Substitutions in a nanobody directed at a DUF2087 domain-containing protein

The starting design was a nanobody that sat against a DUF2087 domain-containing protein from a Gammaproteobacteria bacterium, using all three CDR loops and part of its framework. All structures and outcomes described here were computed, and none was measured experimentally.

Target sequence: MDRTATEGILRRLLKGGRMRRLPRSRKDTEVFLAIAALSFHPRGILAEADINEHLTEWLEPFASIDHVTLRRCLVDHGMLLRDAAGNNYRANQAVISKAIEPDVRSLLPGDILDALERERAERKRATGQAERDVS

Starting nanobody: QVQLVQSGGGLVQAGGSLRLSCAASVRIDSLYFMGWYRQAPGKQRELVADIYEGDGTDYADSGKGRFTISRDNAKNTVYLQMNRLKPEDTAVYYCHAAESSWLDGMAWGQGTQVTVSS

Modelled complex:
């Protein structure tokens, strides 16, 4: 999925404000998880604590999703690889690359959310002005 | 048990080139991925480049445009071509490979010193 199409999905997911849950659809979930996994690039092998810290920081601008839930979903969908003990993790670029193009890394969900909030405020102001003009 | 034997490396002037080689004890087209990490003194080991099934590649930003990973299945060997070397490329370079999506069986080469003098 190219950058433009991926941005469209993120805008739809963030249209109602901060994400509180993972996406409902299989397609949206796969794309979202791939974006999350791509955010680790170019970090190599990481301990579980480093994964948790990264995901916590990555989610903070745009979501209230539990980072442990996200980490488990990333593993379950093959976006993160790990050892059986959960001591070592790495992003699975082979799977990520099948879902999204590399330039998607420049898409920041927090910036998209900020843009959507500005657009909503502008429409609300314009609507309020039109109602006053009529009344 | 996959064994990885590295060759290449050494001392080179800034702006020079080196090619690192990594020979595997098994067919490399059966491996989940292979690639290179590097470790400079006092730093953590970091990704340099990976090659996947179907010849998909991934590069860290530090070497992008200067480094090329490739493989020769007939020789069971992966190569890292490093061009326009800089003093900050000085590190021990480690080949690695995984037989599956589980990291438990990941193998490492012995390490090869690369030193880039100014």
């Amino acid at each position: 999925m190219d950058r433009t199409a991926t941005e469209g999905i993120l805008r739809r997911l963030l249209k109602g404000g901060r994400m509180r849950r993972l996406p409902r659809s299989r397609k949206d979930t796969e794309v979202f998880l791939a974006i999350a996994a791509l955010s680790f690039h170019p970090r190599g092998i990481l301990a579980e604590a480093d994964i948790n810290e990264h995901l916590t920081e990555w989610l903070e601008p745009f979501a209230s999703i539990d980072h442990v839930t996200l980490r488990r979903c990333l593993v379950d969908h093959g976006m993160l690889l790990r050892d059986a003990a959960g001591n070592n993790y790495r992003a699975n670029q082979a799977v990520i690359s099948k879902a999204i193009e590399p330039d998607v890394r420049s898409l920041l969900p927090g910036d998209i959310l900020d843009a959507l909030e500005r657009e909503r405020a502008e429409r609300k102001r314009a609507t309020g002005q039109a109602e006053r003009d009529v009344s | 048990q996959v064994q990885l034997v590295q060759s290449g490396g050494g001392l080179v002037q800034a702006g020079g080139s080196l090619r690192l080689s990594c020979a595997a004890s098994v067919r490399i087209d059966s491996l989940y991925f292979m690639g290179w990490y590097r470790q400079a003194p006092g730093k953590q080991r970091e990704l340099v480049a990976d090659i996947y099934e179907g010849d998909g590649t991934d590069y860290a930003d530090s070497g992008k445009g200067r480094f090329t990973i490739s493989r020769d299945n007939a020789k069971n060997t992966v190569y890292l071509q490093m061009n326009r070397l800089k003093p900050e490329d000085t590190a021990v370079y480690y080949c690695h490979a995984a037989e599956s999506s589980w990291l438990d069986g990941m193998a490492w080469g012995q390490g090869t010193q690369v030193t880039v003098s100014s």

Residues are numbered sequentially along each chain, without an antibody numbering scheme. The binder's CDR3 lay along the target's Leu81 to Ala84 and Asn88 to Arg90, while CDR1 met Leu81, Arg90 and Asn92. CDR2 reached His41, Arg90, Gln93 and Ala94. The framework covered the target loop carrying Pro42, Gly44 and Ile45, and its Asp61 formed a salt bridge with target Arg105. All substitutions were in the binder, and each step was compared with the working design, the best one up to that point.

Step 1 introduced Y32I/D58S/L103I. Tyr32 had hydrogen-bonded to target Asn92, Asp58 had bonded to His41 and touched Gln93, and Leu103 had nestled against Leu81 to Asp83 and Asn88 to Arg90, pairing its backbone with Arg82. The modelled interaction got much weaker. Ser58 kept the His41 bond, but Ile32 only grazed Leu81, Ile103 only grazed Ala84, and neighbouring CDR3 contacts vanished. Isoleucine branches next to the backbone and may have fitted leucine's site poorly, although its effect was not isolated.

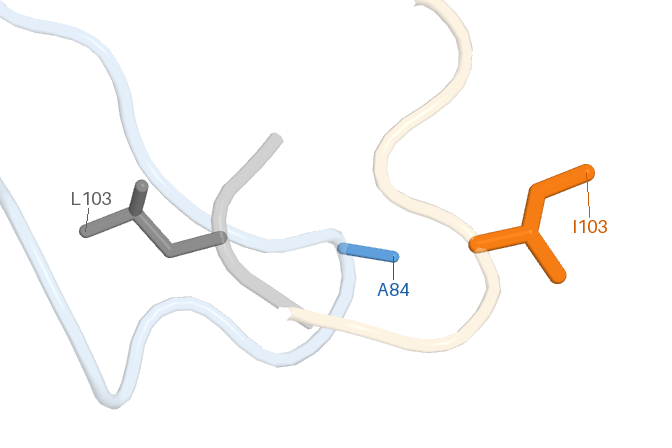
L103I near target Ala84, with the old binder overlaid on the new pose, the old side chain gray, the new one orange and target residues blue. The close-ups each come from a single predicted structure, whose polar contacts are dashed; only those that persist from model to model count as bonds in the text.

Step 2 made D58N alone, at the aspartate contacting target His41 and Gln93. Predicted binding was essentially unchanged. Asn58 still touched Gln93 but lost the His41 bond, suggesting that neither the charge nor that bond was essential. The starting design was retained.

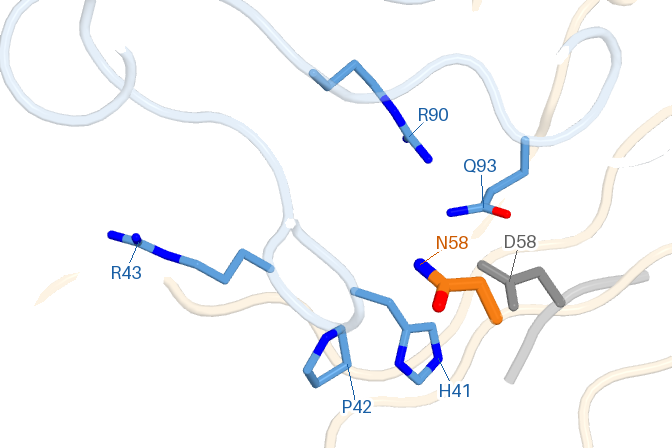
D58N with target His41, Arg90 and Gln93.

In step 3, D50S/Y59L/L103P replaced the salt-bridge partner of target Arg90, a tyrosine whose backbone bonded to His41, and the leucine paired with Arg82. The set was predicted to diminish binding sharply, and no reliable pose emerged. Serine lacks the charge and proline lacks a backbone NH, so either could have contributed.

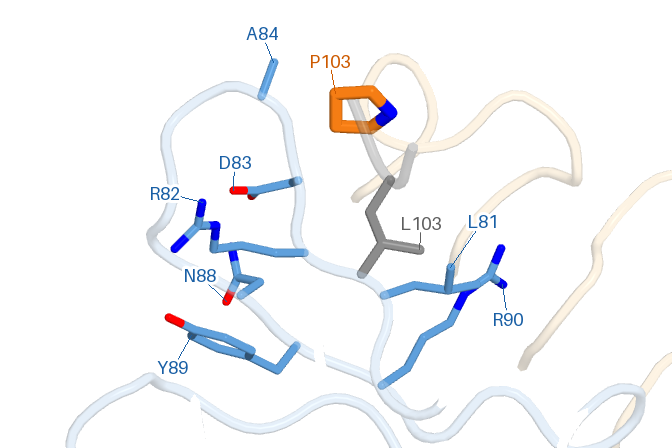
L103P with target Leu81 to Ala84 and Asn88 to Arg90.

Step 4, G56L, altered a CDR2 glycine with no stable target contact. It was predicted to boost binding and gave the new working design. Leu56 rested on the target's helical Ala94 and Ser97, and binder Tyr52 gained a hydrogen bond to Arg90. The leucine probably covered surface that glycine, having no side chain, had left exposed.

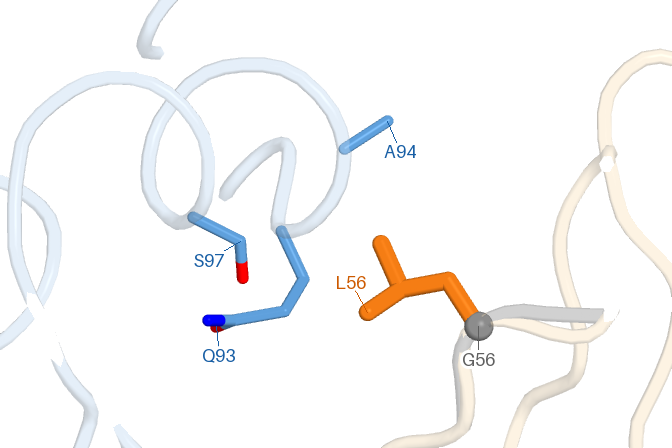
G56L with target Gln93, Ala94 and Ser97.

Step 5 combined D55G/D58N/W102S. Asp55 had made no lasting contact, Asp58 had met target His41 and Gln93, and Trp102 had lain on Asp83 and Ala84. The modelled interaction got stronger, and all three were carried forward. Gly55 stayed clear of the target, Asn58 touched Gln93, and Ser102 merely brushed Arg82. Binder Tyr52 gained a bond to the Gln93 backbone, Leu56 reached Gln93, and Tyr32 settled against Asn92. The loops may have seated better, but no single substitution could be credited.

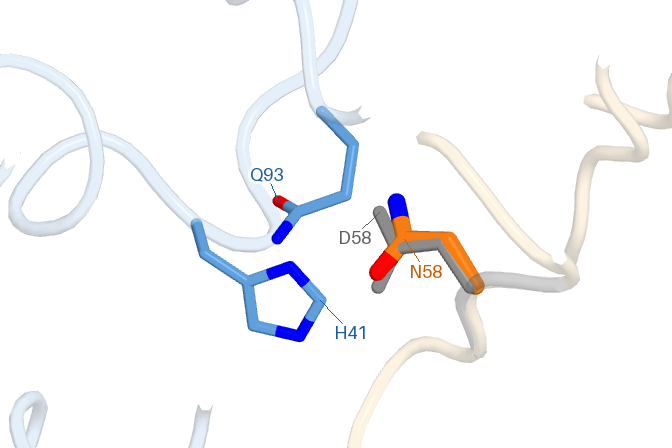
D58N with target His41 and Gln93.

T57I, in step 6, changed a threonine that did not engage the target. Predicted binding held level, and the substitution was dropped. Ile57 likewise found no partner.

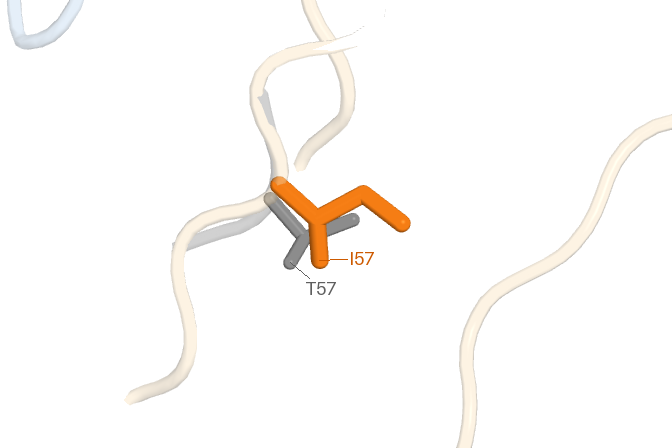
T57I, with no target residue near enough to draw.

Step 7 tried F33L/D50V/L56N, where Phe33 had leaned on target Leu81 and Arg90, Asp50 had paired with Arg90, and Leu56 had touched Gln93. The modelled interaction became far weaker, with no dependable pose. Arg90 was offered neither its counter-charge nor its aromatic neighbour, a plausible cause that could not be separated from the loss of Leu56.

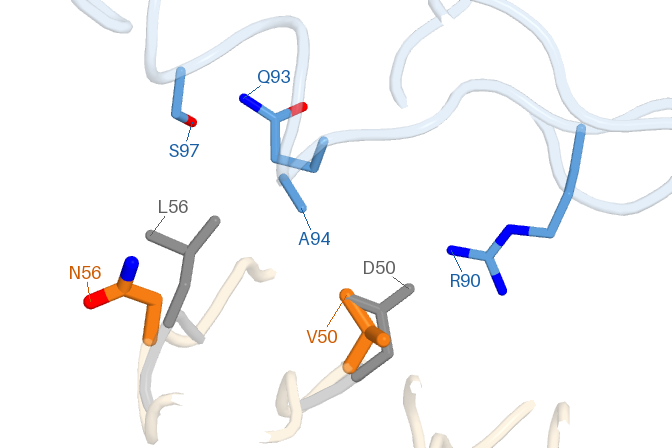
L56N and D50V with target Arg90, Gln93, Ala94 and Ser97, overlaid on the earlier pose.

Step 8 brought A98L/S100G/S101L into CDR3. Of the old residues, only Ser101 had reached the target, lightly touching Leu81. This combination was predicted to boost binding and became the working design. Leu101 packed against Leu81, Leu98 skimmed it, and Gly100 made no contact. Added hydrophobic cover on Leu81 probably outweighed the lost packing of binder Asp104 on Ala84 and Met106 on Asn88.

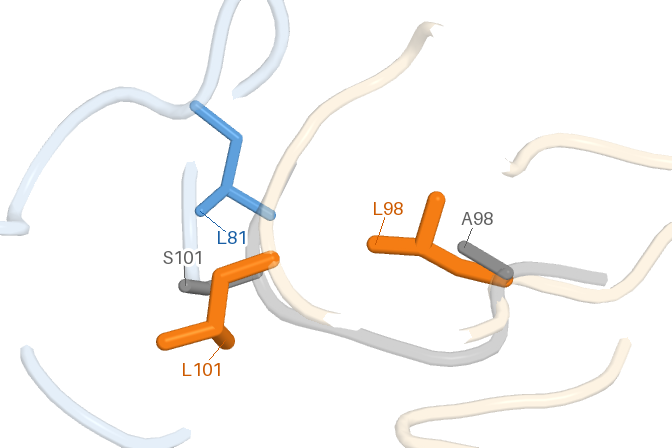
S101L and A98L with target Leu81.

In step 9, Y32H/N58L/E99Q replaced the tyrosine contacting target Leu81 and Asn92, the asparagine on Gln93, and a glutamate with no partner. The modelled interaction got neither stronger nor weaker, and the set was not adopted. His32 preserved the Asn92 hydrogen bond, Leu58 touched His41 and Gln93, and Gln99 remained free. Position 58 appeared to accept polar and nonpolar side chains alike.

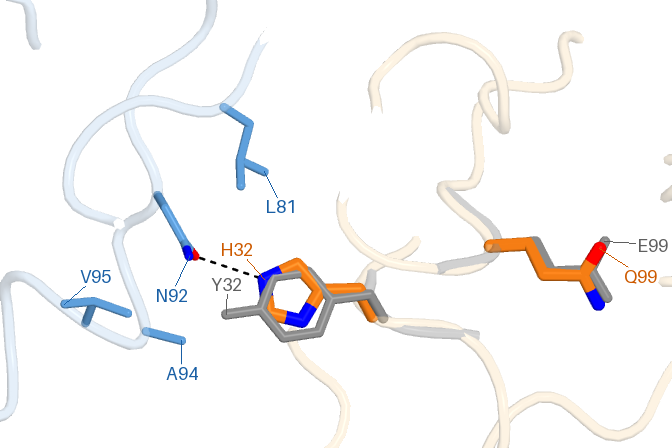
Y32H and E99Q with target Leu81, Asn92, Ala94 and Val95.

Step 10 was L98M/L103I/D104N. Leu98 had skimmed target Leu81, Leu103 had occupied its site beside Arg82, and Asp104 had bonded to the Ala84 backbone while lying close to the like-charged Asp83. Binding was predicted to diminish greatly, and the binder could not be placed with confidence. Any relief of charge repulsion was evidently insufficient, and Ile103, shared with step 1, was again a suspect.

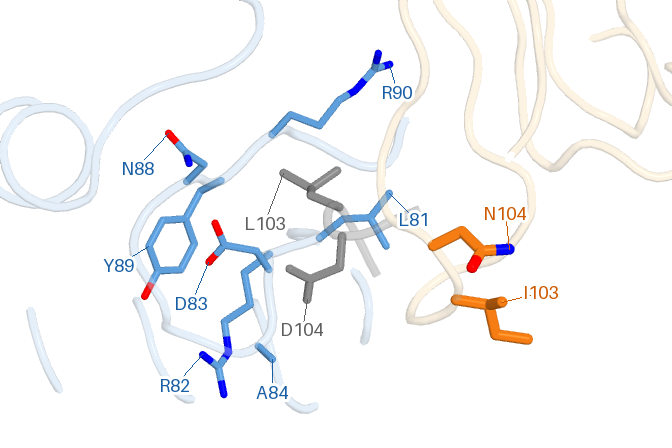
L103I and D104N with target Leu81 to Ala84 and Asn88 to Arg90, overlaid on the earlier pose.

Step 11 applied L103P by itself, at the leucine wedged between the target's Arg82 and Tyr89 strands. The modelled interaction got drastically weaker, leaving no credible pose. Proline restricts the backbone and cannot donate a hydrogen bond. Together with the isoleucine variants, this suggested that the site needed both leucine's shape and a backbone able to pair with Arg82.

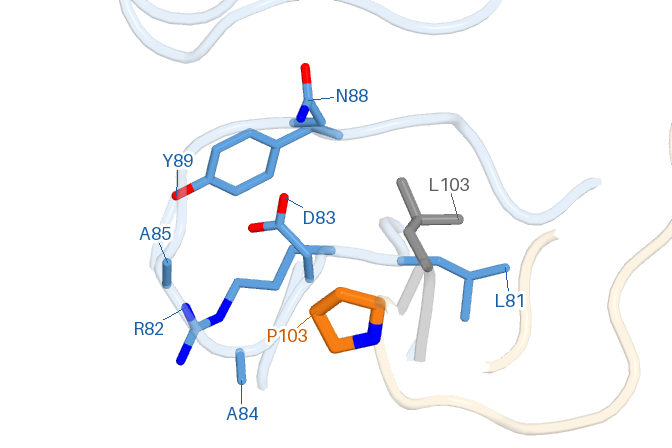
L103P with target Leu81 to Ala85, Asn88 and Tyr89, overlaid on the earlier pose.

Step 12, F33L/L98D/L101T, changed the phenylalanine on target Arg90 and the two leucines at Leu81. A large drop in binding was predicted. Leu33 still met Arg90 and Asp98 added a salt bridge to it, but Thr101 scarcely reached Leu81, and binder Tyr59 lost its His41 bond. The extra ion pair apparently did not make up for thinner hydrophobic packing.

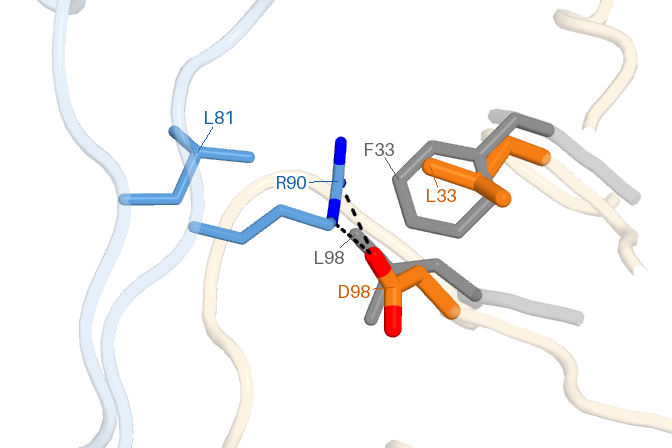
F33L and L98D with target Leu81 and Arg90.

In step 13, F33L/D50G/L101F replaced two partners of target Arg90 and the leucine covering Leu81. The modelled interaction got weaker. Leu33 and Phe101 kept their respective contacts, but Gly50 made none, and binder Tyr32 left Leu81. The missing salt bridge was a likely cost, though a pose survived without it.

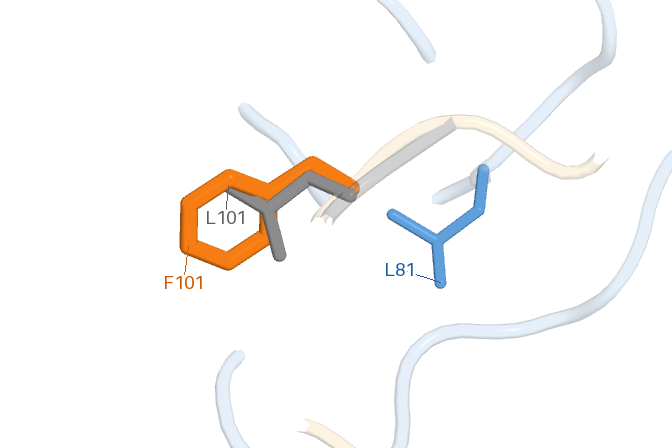
L101F with target Leu81.

Step 14 introduced Y59N/L98Y/L101V at the tyrosine bonded to target His41 and, again, the leucines at Leu81. These were predicted to diminish binding markedly. Asn59 only brushed His41 and Pro42, Tyr98 grazed Ile45, and Val101 made slight contact with Leu81. Like threonine and serine, valine may have been too short to cover that residue.

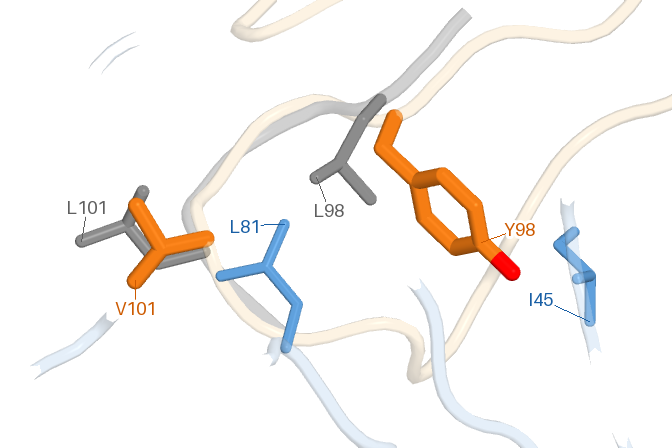
L101V and L98Y with target Ile45 and Leu81.

Step 15 made D50W/N58V/L101N, whose old residues had contacted target Arg90, Gln93 and Leu81, respectively. The modelled interaction weakened severely, and no trustworthy pose was found. A bulky, uncharged ring facing Arg90 and a polar amide facing Leu81 were both plausible liabilities.

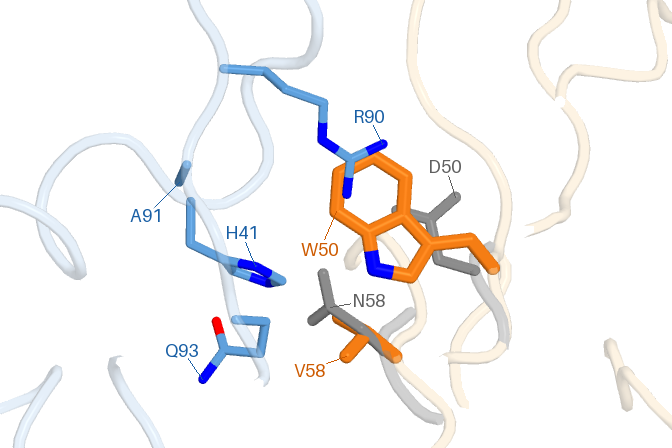
D50W and N58V with target His41, Arg90, Ala91 and Gln93, overlaid on the earlier pose.

D50E, in step 16, lengthened the acid paired with target Arg90. It left predicted binding about where it had been and was not kept. Glu50 maintained the salt bridge, suggesting that charge mattered more than exact length.

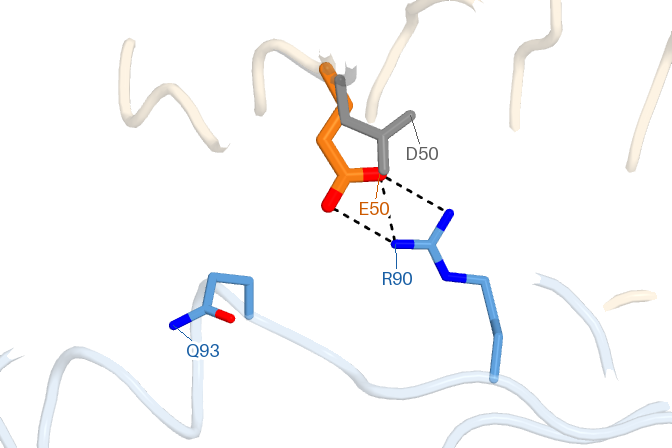
D50E with target Arg90 and Gln93.

Step 17, Y59E, replaced the tyrosine whose backbone bonded to target His41. The modelled interaction stayed much the same, and the working design stood. Glu59 made only faint contact with His41, so the ring and the bond both seemed dispensable. This pointed to the accompanying substitutions in steps 3 and 14 as the likelier causes of those losses.

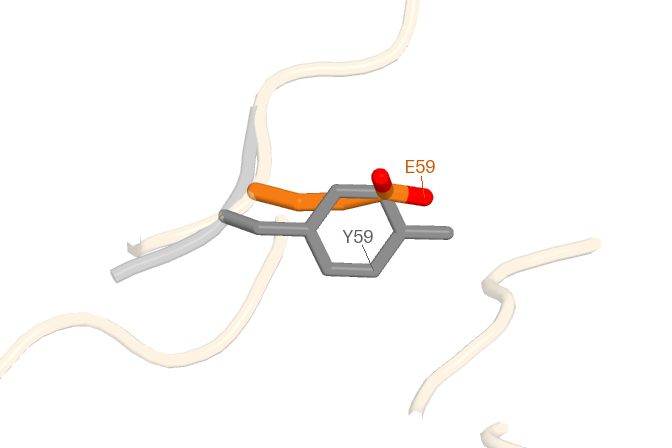
Y59E, with no target residue near enough to draw.

The best design overall came from step 8 and carried D55G/G56L/D58N/A98L/S100G/S101L/W102S. Its interface was modelled with confidence, and it was predicted to bind far more strongly than the starting design.

Final nanobody: QVQLVQSGGGLVQAGGSLRLSCAASVRIDSLYFMGWYRQAPGKQRELVADIYEGGLTNYADSGKGRFTISRDNAKNTVYLQMNRLKPEDTAVYYCHALEGLSLDGMAWGQGTQVTVSS

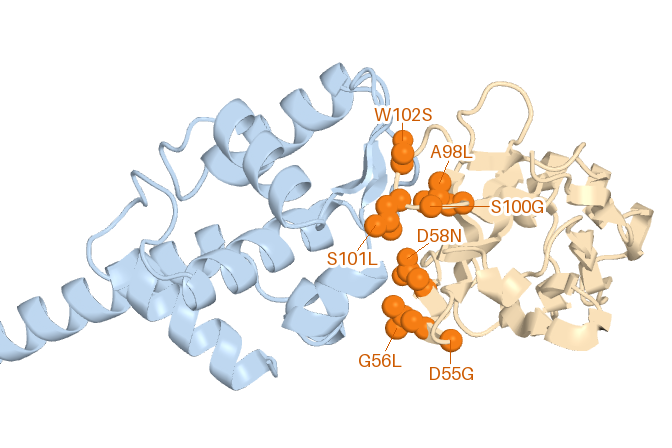
The final complex, with the target pale blue, the binder pale orange and side chains differing from the start as orange spheres.

Overall, the predictions favored a binder with leucine at 103, packed between the target's strands and backbone-paired with Arg82, and an acid of either length at 50 facing Arg90. They also favored leucine at 56 against the target's Gln93 and Ala94, and a sizeable hydrophobic residue at 101 over Leu81, with leucine the best supported. Phe33 beside Arg90 and a hydrogen-bonding ring at 32 facing Asn92 were present in every design that held level or improved, though neither was tested alone. Binder positions 57, 58 and 59 tolerated some change, and tryptophan was unnecessary at 102. The clearest thing to avoid was proline at 103. On evidence from combined substitutions only, the predictions also disfavored isoleucine at 103, an uncharged residue at 50, and short or polar side chains at 101.